The binder covers a largely helical stretch of a putative endodeoxyribonuclease from Citrobacter sp. Ca226, together with a neighbouring loop. On this surface, an exposed tryptophan and several small nonpolar side chains lie among arginines. Every structure here is a prediction, and every outcome is inferred from such models without measurement.

The target sequence: MTEDKRGATVYRVVPVPKPRQTQRDRWAKRPIVLRYRAYRDTIEALKIQIPDGGAWIIFIVPMPASWSGKKKERHDGKPHQQRPDLDNYLKGFLDAIRRIDDSRVWDIHPTKLWGHKGQIIIYRDKNK

The starting minibinder, 93 residues long: GKKLNMSKELMLRFARKMFKIYPDFDAEEMYSYAEKYKKDMIEIYKDFLVDEGEAKEEDVKKIEVSEEEIELFIKLLKEAFKEVVEELKKEDQ

Folding the sequences together gives this model.
Amino acid sequence: MTEDKRGATVYRVVPVPKPRQTQRDRWAKRPIVLRYRAYRDTIEALKIQIPDGGAWIIFIVPMPASWSGKKKERHDGKPHQQRPDLDNYLKGFLDAIRRIDDSRVWDIHPTKLWGHKGQIIIYRDKNK
Amino acid sequence: GKKLNMSKELMLRFARKMFKIYPDFDAEEMYSYAEKYKKDMIEIYKDFLVDEGEAKEEDVKKIEVSEEEIELFIKLLKEAFKEVVEELKKEDQ
């Protein structure tokens, strides 16, 4: 965990979406579940807390190793506009932090972007 | 008994299918999870072999994988991931 110059908290964890029942190969379902379980364990251990409102949660999804350097340059920092869906990333993250009173959360601003390394960046409140 | 088939051809085929299923996955992340969950990755590979018709379910259940074989499997899997990434880069050109 590190904090950037603007007071954001940066967690060096690859974002993982909550799994959905769309995978056809039975062998492939286990790697998806394994990845998600490892992610939940990692996030839970970080003891991340978010306020009831105003949190901006940025999922930095790592660009595939198979992309050329030129393709990576074009996408770095840009919106991630493909599967998995943003709501699955948010649901997976919220499930993983295991907040005691989730019903009190009234306002969240989720974003997913491409980047070189997986990260979760949280801005809570610029005045605190 | 029987030993787990870790031929280069099968390892590459397994790795290619993993990238096809997860086209936006970081290969280094998958490698890290394989290191952490070595035994689970072997069980996934056994299921892959059965699904691909390369082994019978009854036969893979009888395979006891030694610690040495686990380490060899993970080494070969990492090599296969690396080779597939290079293949995909050439296709992207």
């Amino acid at each position: 965990m590190t904090e950037d110059k603007r007071g954001a908290t940066v967690y060096r964890v690859v974002p993982v979406p909550k799994p959905r029942q769309t995978q056809r190969d039975r062998w492939a379902k286990r790697p998806i579940v394994l990845r998600y379980r490892a992610y939940r364990d990692t996030i839970e251990a970080l003891k991340i807390q978010i306020p009831d409102g105003g949190a901006w949660i940025i999922f930095i999804v790592p660009m595939p190793a198979s992309w050329s350097g030129k393709k990576k340059e074009r996408h770095d920092g840009k919106p991630h506009q493909q599967r998995p869906d943003l709501d699955n990333y948010l649901k997976g993250f919220l499930d993983a932090i295991r907040r005691i009173d989730d019903s009190r959360v009234w306002d969240i601003h989720p974003t997913k972007l491409w980047g070189h390394k997986g990260q979760i960046i949280i801005y809570r409140d610029k005045n605190k | 008994g029987k030993k787990l088939n870790m031929s280069k051809e099968l390892m590459l085929r397994f790795a290619r299918k993993m990238f096809k299923i997860y086209p936006d996955f970081d290969a280094e992340e998958m490698y890290s999870y394989a290191e952490k969950y070595k035994k689970d990755m072997i069980e996934i590979y056994k299921d892959f072999l059965v699904d691909e018709g390369e082994a019978k379910e009854e036969d893979v259940k009888k395979i006891e994988v030694s610690e040495e074989e686990i380490e060899l499997f993970i080494k070969l899997l990492k090599e296969a991931f690396k080779e597939v990434v290079e293949e995909l880069k050439k296709e992207d050109q």

Each step changes the parent sequence, meaning the best binder found up to that point.

The first step combines F14A and E43Y. Binder F14, in helix 1, rests against target W27, while E43, in helix 3, only grazes target R30. The modelled interface deteriorates, and no reliable pose emerges. Alanine may leave the tryptophan poorly covered, though the new tyrosine could also be responsible.

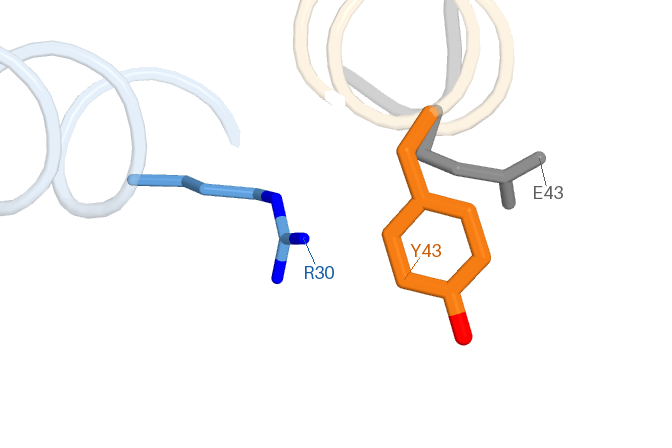
E43Y near target R30, with the variant laid onto the parent's pose; in the close-ups, old side chains are gray, new ones orange and target residues blue. Here and below, any dashes link polar atoms that lie close in one sampled model; some don't hold up in repeat predictions, and the text doesn't count them.

Next come Y22S and I44L. The binder's loop residue Y22 touches target P31 and I32 and hydrogen-bonds to the I32 backbone; I44, in helix 3, meets target W27, R30 and P31. The result is a predicted loss, with the binder's placement uncertain. Serine lacks the ring's reach and leucine branches differently, but their effects cannot be separated here.

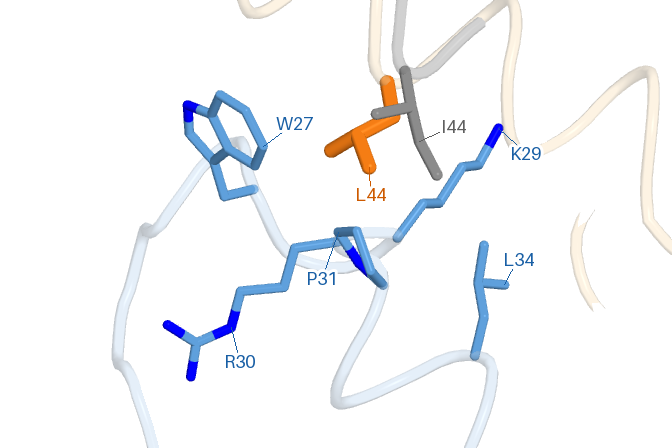
I44L among target W27, R30, P31 and L34.

Y37M replaces a binder loop tyrosine that lies against target L34 and A38. It is predicted to be harmful and yields no dependable pose. A flexible methionine may cover this shallow nonpolar patch less well than a flat ring.

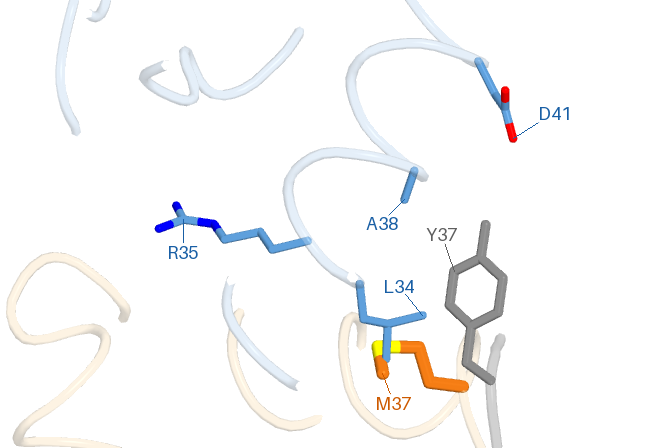
Y37M near target L34 and A38, with the variant laid onto the parent's pose.

F14M and I44M alter two binder residues that contact target W27, the second also reaching R30 and P31. The modelled interface improves, and both changes are kept. The methionines retain these partners, perhaps adapting more easily to the tryptophan. Binder M18 gains target A28, I21 moves from A28 to target D25, and D47 forms a salt bridge with target R30, although Y22 loses its hydrogen bond.

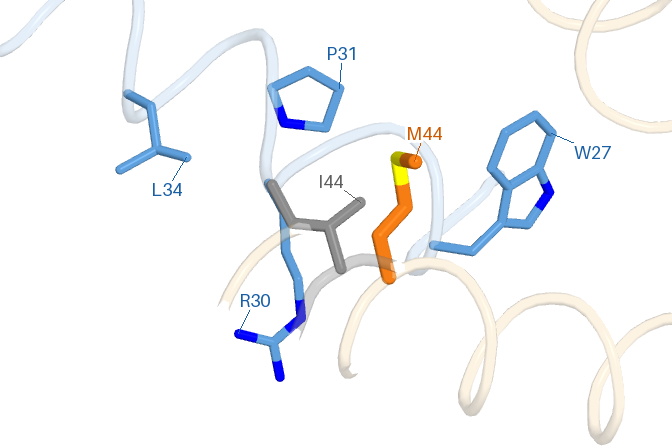
I44M beside target W27, R30, P31 and L34.

The following step pairs M18I with E29D. Binder M18, in helix 1, touches target W27, A28 and P31, and E29, in helix 2, now makes a salt bridge with target R35. The variant is far inferior by the score and cannot be placed with confidence. Either isoleucine's branching near the backbone or aspartate's shorter reach might disturb the fit.

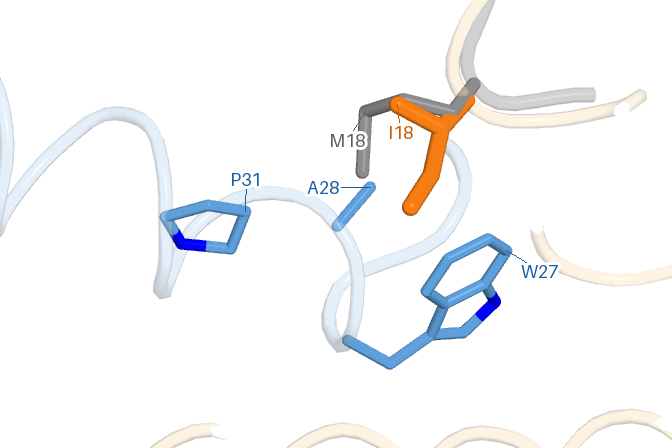
M18I facing target W27, A28 and P31.

M14F restores the original phenylalanine where binder M14 meets target W27. The predicted loss is large, and the pose becomes unreliable. This single change shows that methionine matters at position 14, at least alongside M44, possibly because a rigid ring is harder to accommodate there.

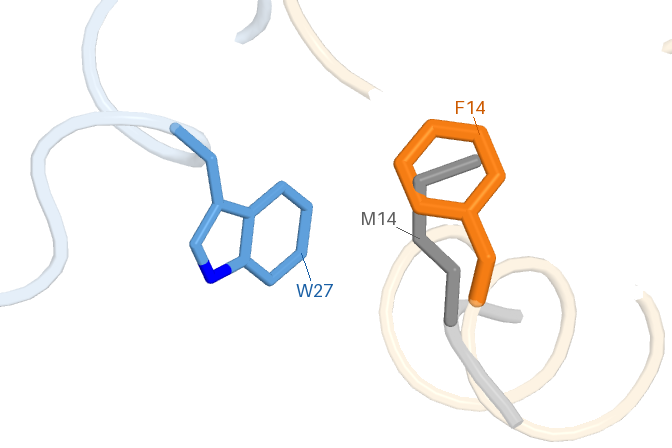
M14F next to target W27.

M18L, E29T and M44I arrive together. In the parent, binder M18 and M44 share target W27 and P31, and E29 pairs with target R35. The trio brings a predicted gain and is carried forward. The pose shifts: L18 touches P31, I44 touches P31 and target R30, and T29 has no steady partner. Binder M14 leaves W27, but Y22 hydrogen-bonds to the P31 backbone, and P23 makes a backbone hydrogen bond with target A65. The new seating may explain the gain, which belongs to no single change.

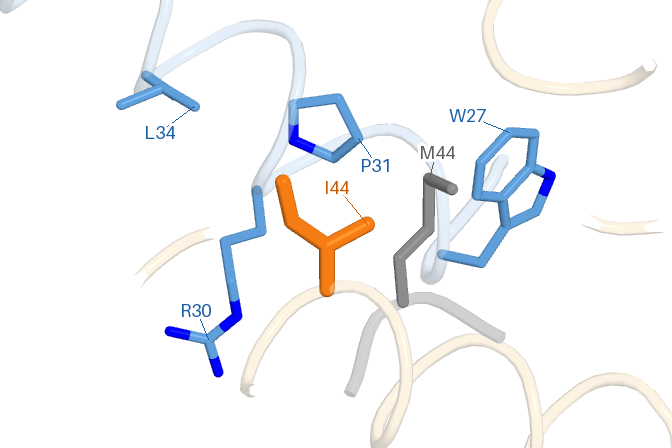
M44I with target W27, R30, P31 and L34.

Y33F removes the hydroxyl from a binder helix 2 ring that leans on target L34 and R35. The modelled interface improves greatly, and this becomes the parent sequence. F33 keeps the same neighbours, while binder M14 returns to target W27 and F19 reaches target A65 and S66; a salt bridge between binder E57 and target R26 disappears. A hydroxyl is costly to bury without a partner, so removing it may let the binder settle more closely.

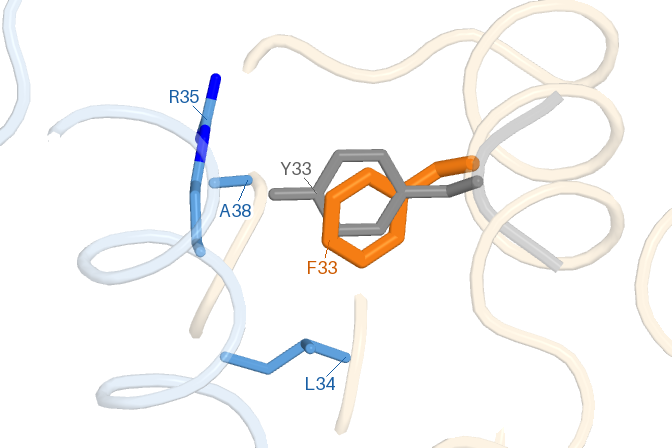
Y33F against target L34, R35 and A38.

D40I and D51W replace two acids in binder helix 3. D40 touches target L34 and pairs with target R37, while D51 borders target W27. Together they are predicted to be harmless but bring no advantage, so the parent stands. I40 keeps only L34, W51 spreads across target D25, R26 and W27, and binder E43 loses its salt bridge to target R30. Added packing may offset the lost charge pairs.

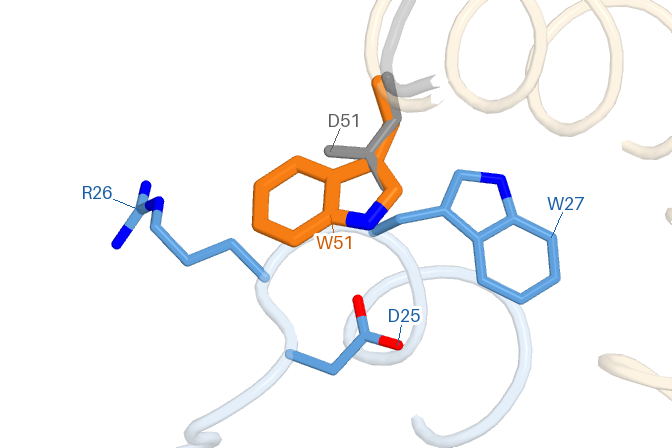
D51W near target D25, R26 and W27.

E43T shortens and neutralizes the binder glutamate that pairs with target R30. The modelled interface holds about level, and the change is not adopted. Threonine still touches the arginine, so the salt bridge seems dispensable, perhaps because binder D47 offers R30 another acid.

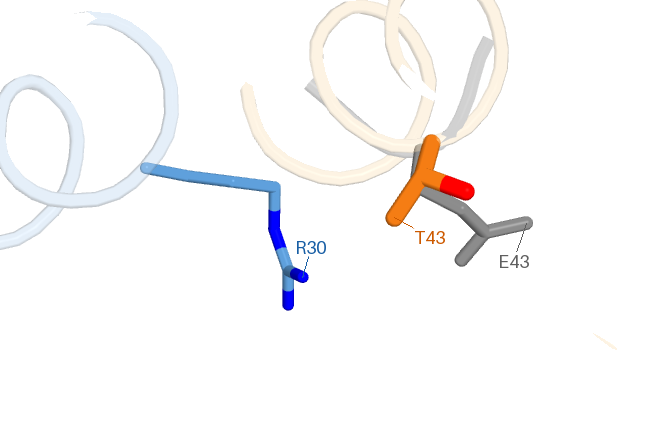
E43T beside target R30.

F19H puts a polar ring in binder helix 1, where phenylalanine rests on target A65 and S66. There is no clear predicted gain or loss, and F19 stays. Histidine hydrogen-bonds to S66, and binder D92 gains a hydrogen bond to target S68, while L18 slips off target P31. Polar bonding apparently substitutes for packing along this loop.

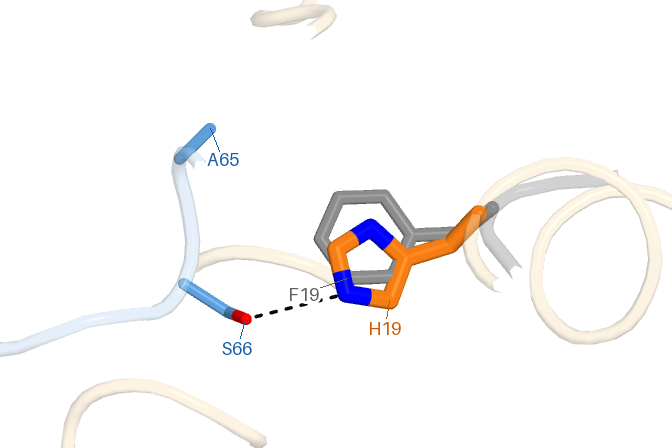
H19 from the F19H change, with target A65 and S66.

D24R reverses the charge of a binder loop residue that pairs with target R35 and touches target P62. The modelled interface deteriorates sharply, leaving no trustworthy pose. An arginine here would plausibly repel R35, and its length may also crowd the site.

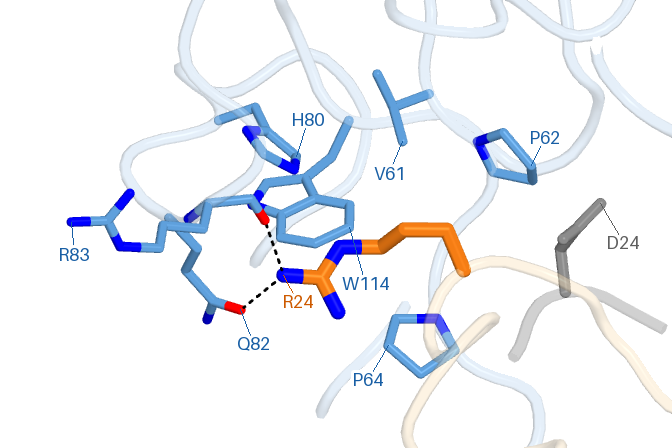
D24R near target P62, P64, H80 and R83.

D51S trims the binder aspartate adjoining target W27. By the score, the variant is roughly equal to the parent, which is retained. Serine still meets W27, although binder F33 loses target R35 and E43 loses its salt bridge. Position 51 seems to need neither charge nor bulk.

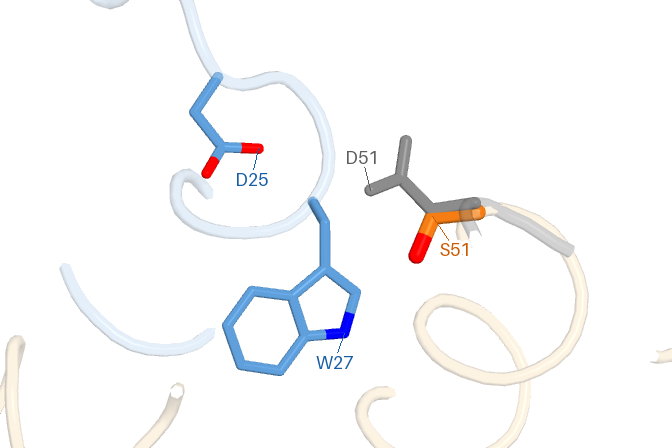
D51S beside target D25 and W27.

I44L is then tried with D51R. Binder I44 lies against target W27, R30 and P31, with a backbone hydrogen bond to W27, and D51 also touches that tryptophan. The pair is predicted to be harmless, without displacing the parent. Leucine preserves these contacts, R51 keeps W27 and pairs with target D25, and binder E43 again loses its salt bridge. This tolerance points toward Y22S as the cause of the earlier loss with I44L, though the background has since changed.

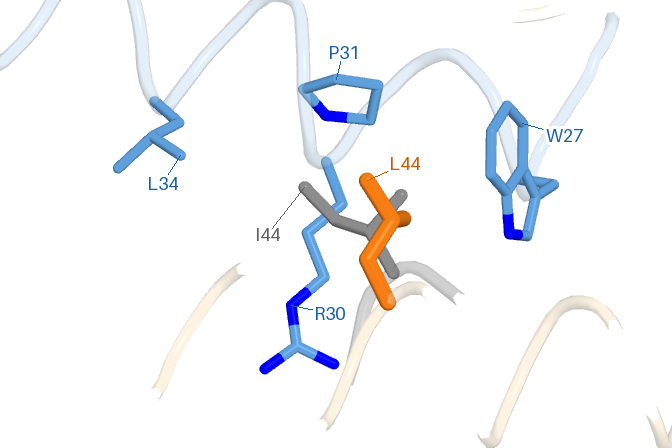
I44L surrounded by target W27, R30, P31 and L34.

F19H returns alongside K20E, both in binder helix 1. F19 covers target A65 and S66, whereas K20 has no lasting target contact. The modelled interface is about as good as before, and neither change is kept. The contacts shift as they did with F19H alone, and E20 finds no partner, suggesting that charge matters little at position 20.

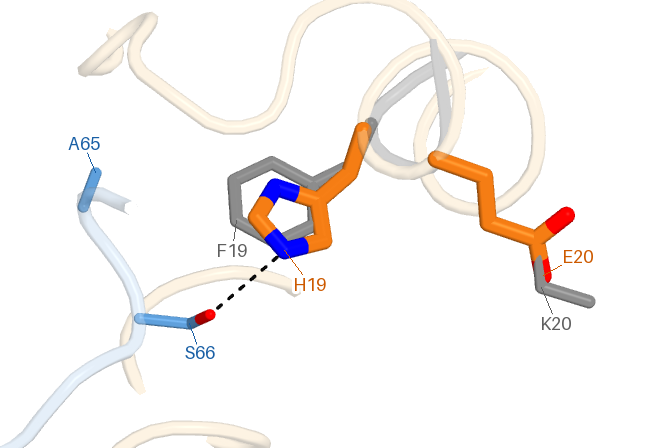
F19H and K20E, shown with target A65 and S66.

F25I and Y37F alter two binder loop rings, the first lying on target R35 and the second on target L34 and A38. A large predicted loss follows, with no convincing pose. Isoleucine cannot offer the arginine an aromatic face, and phenylalanine lacks tyrosine's hydroxyl; either could matter.

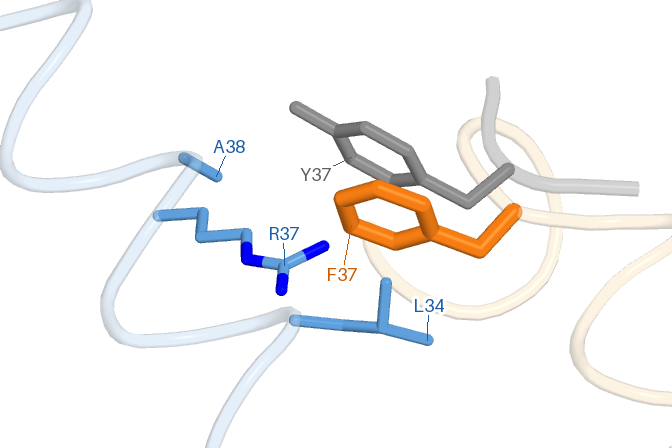
Y37F near target L34, R37 and A38.

L18F, D24I and Y37M are combined. Binder L18 contacts target W27 and P31, D24 pairs with target R35 and touches P62, and Y37 covers target L34 and A38. The variant proves far inferior by the score. In a shifted pose, F18 keeps its partners, I24 trades the salt bridge for contact with target P64 and S66, and M37 holds only L34. Binder F19 also leaves the target loop. The loss fits the earlier setbacks at positions 24 and 37, without singling out either.

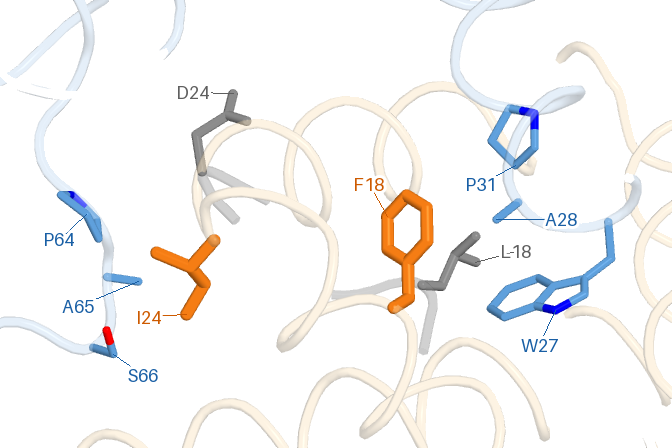
D24I and L18F near target W27, P31, P64 and S66, with the parent laid onto the new pose.

The best design overall is the parent established by Y33F. It differs from the start by F14M, M18L, E29T and Y33F, is far superior by the score, and has a confidently modelled interface.

Its sequence: GKKLNMSKELMLRMARKLFKIYPDFDAETMYSFAEKYKKDMIEIYKDFLVDEGEAKEEDVKKIEVSEEEIELFIKLLKEAFKEVVEELKKEDQ

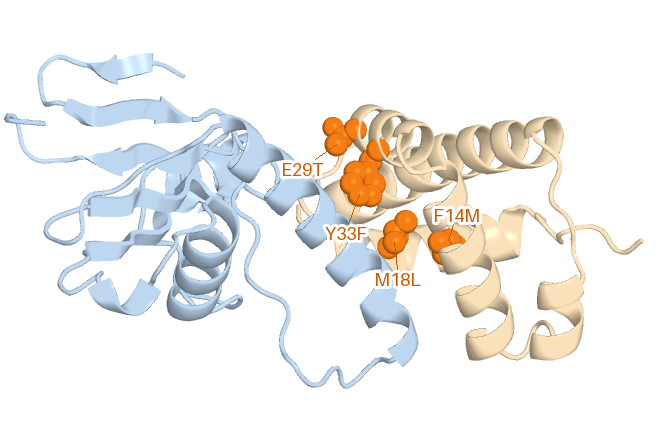
The whole final complex, with the target pale blue, the binder pale orange and side chains that differ from the start as orange spheres.

The predictions favor a nonpolar cradle around target W27 and P31, built from binder M14, L18, I21, F48 and an aliphatic residue at 44. Binder Y22 and P23 add hydrogen bonds to the target backbone. Along target L34, R35 and A38, the models prefer phenylalanine at binder position 33 and retain F25 and Y37, with an acid at 24 to meet R35. Binder helix 5 completes the surface along the target loop from A65 to S68.

There is more freedom at binder positions 19, 20, 40, 43 and 51, where the substitutions tried in the best design make little predicted difference. The clearest things to avoid are arginine at 24, methionine at 37, the tyrosine hydroxyl at 33 and, at least alongside M44, phenylalanine at 14. Shrinking the side chains at 14, 22 or 25 is also suspect, although each was tested only with another change.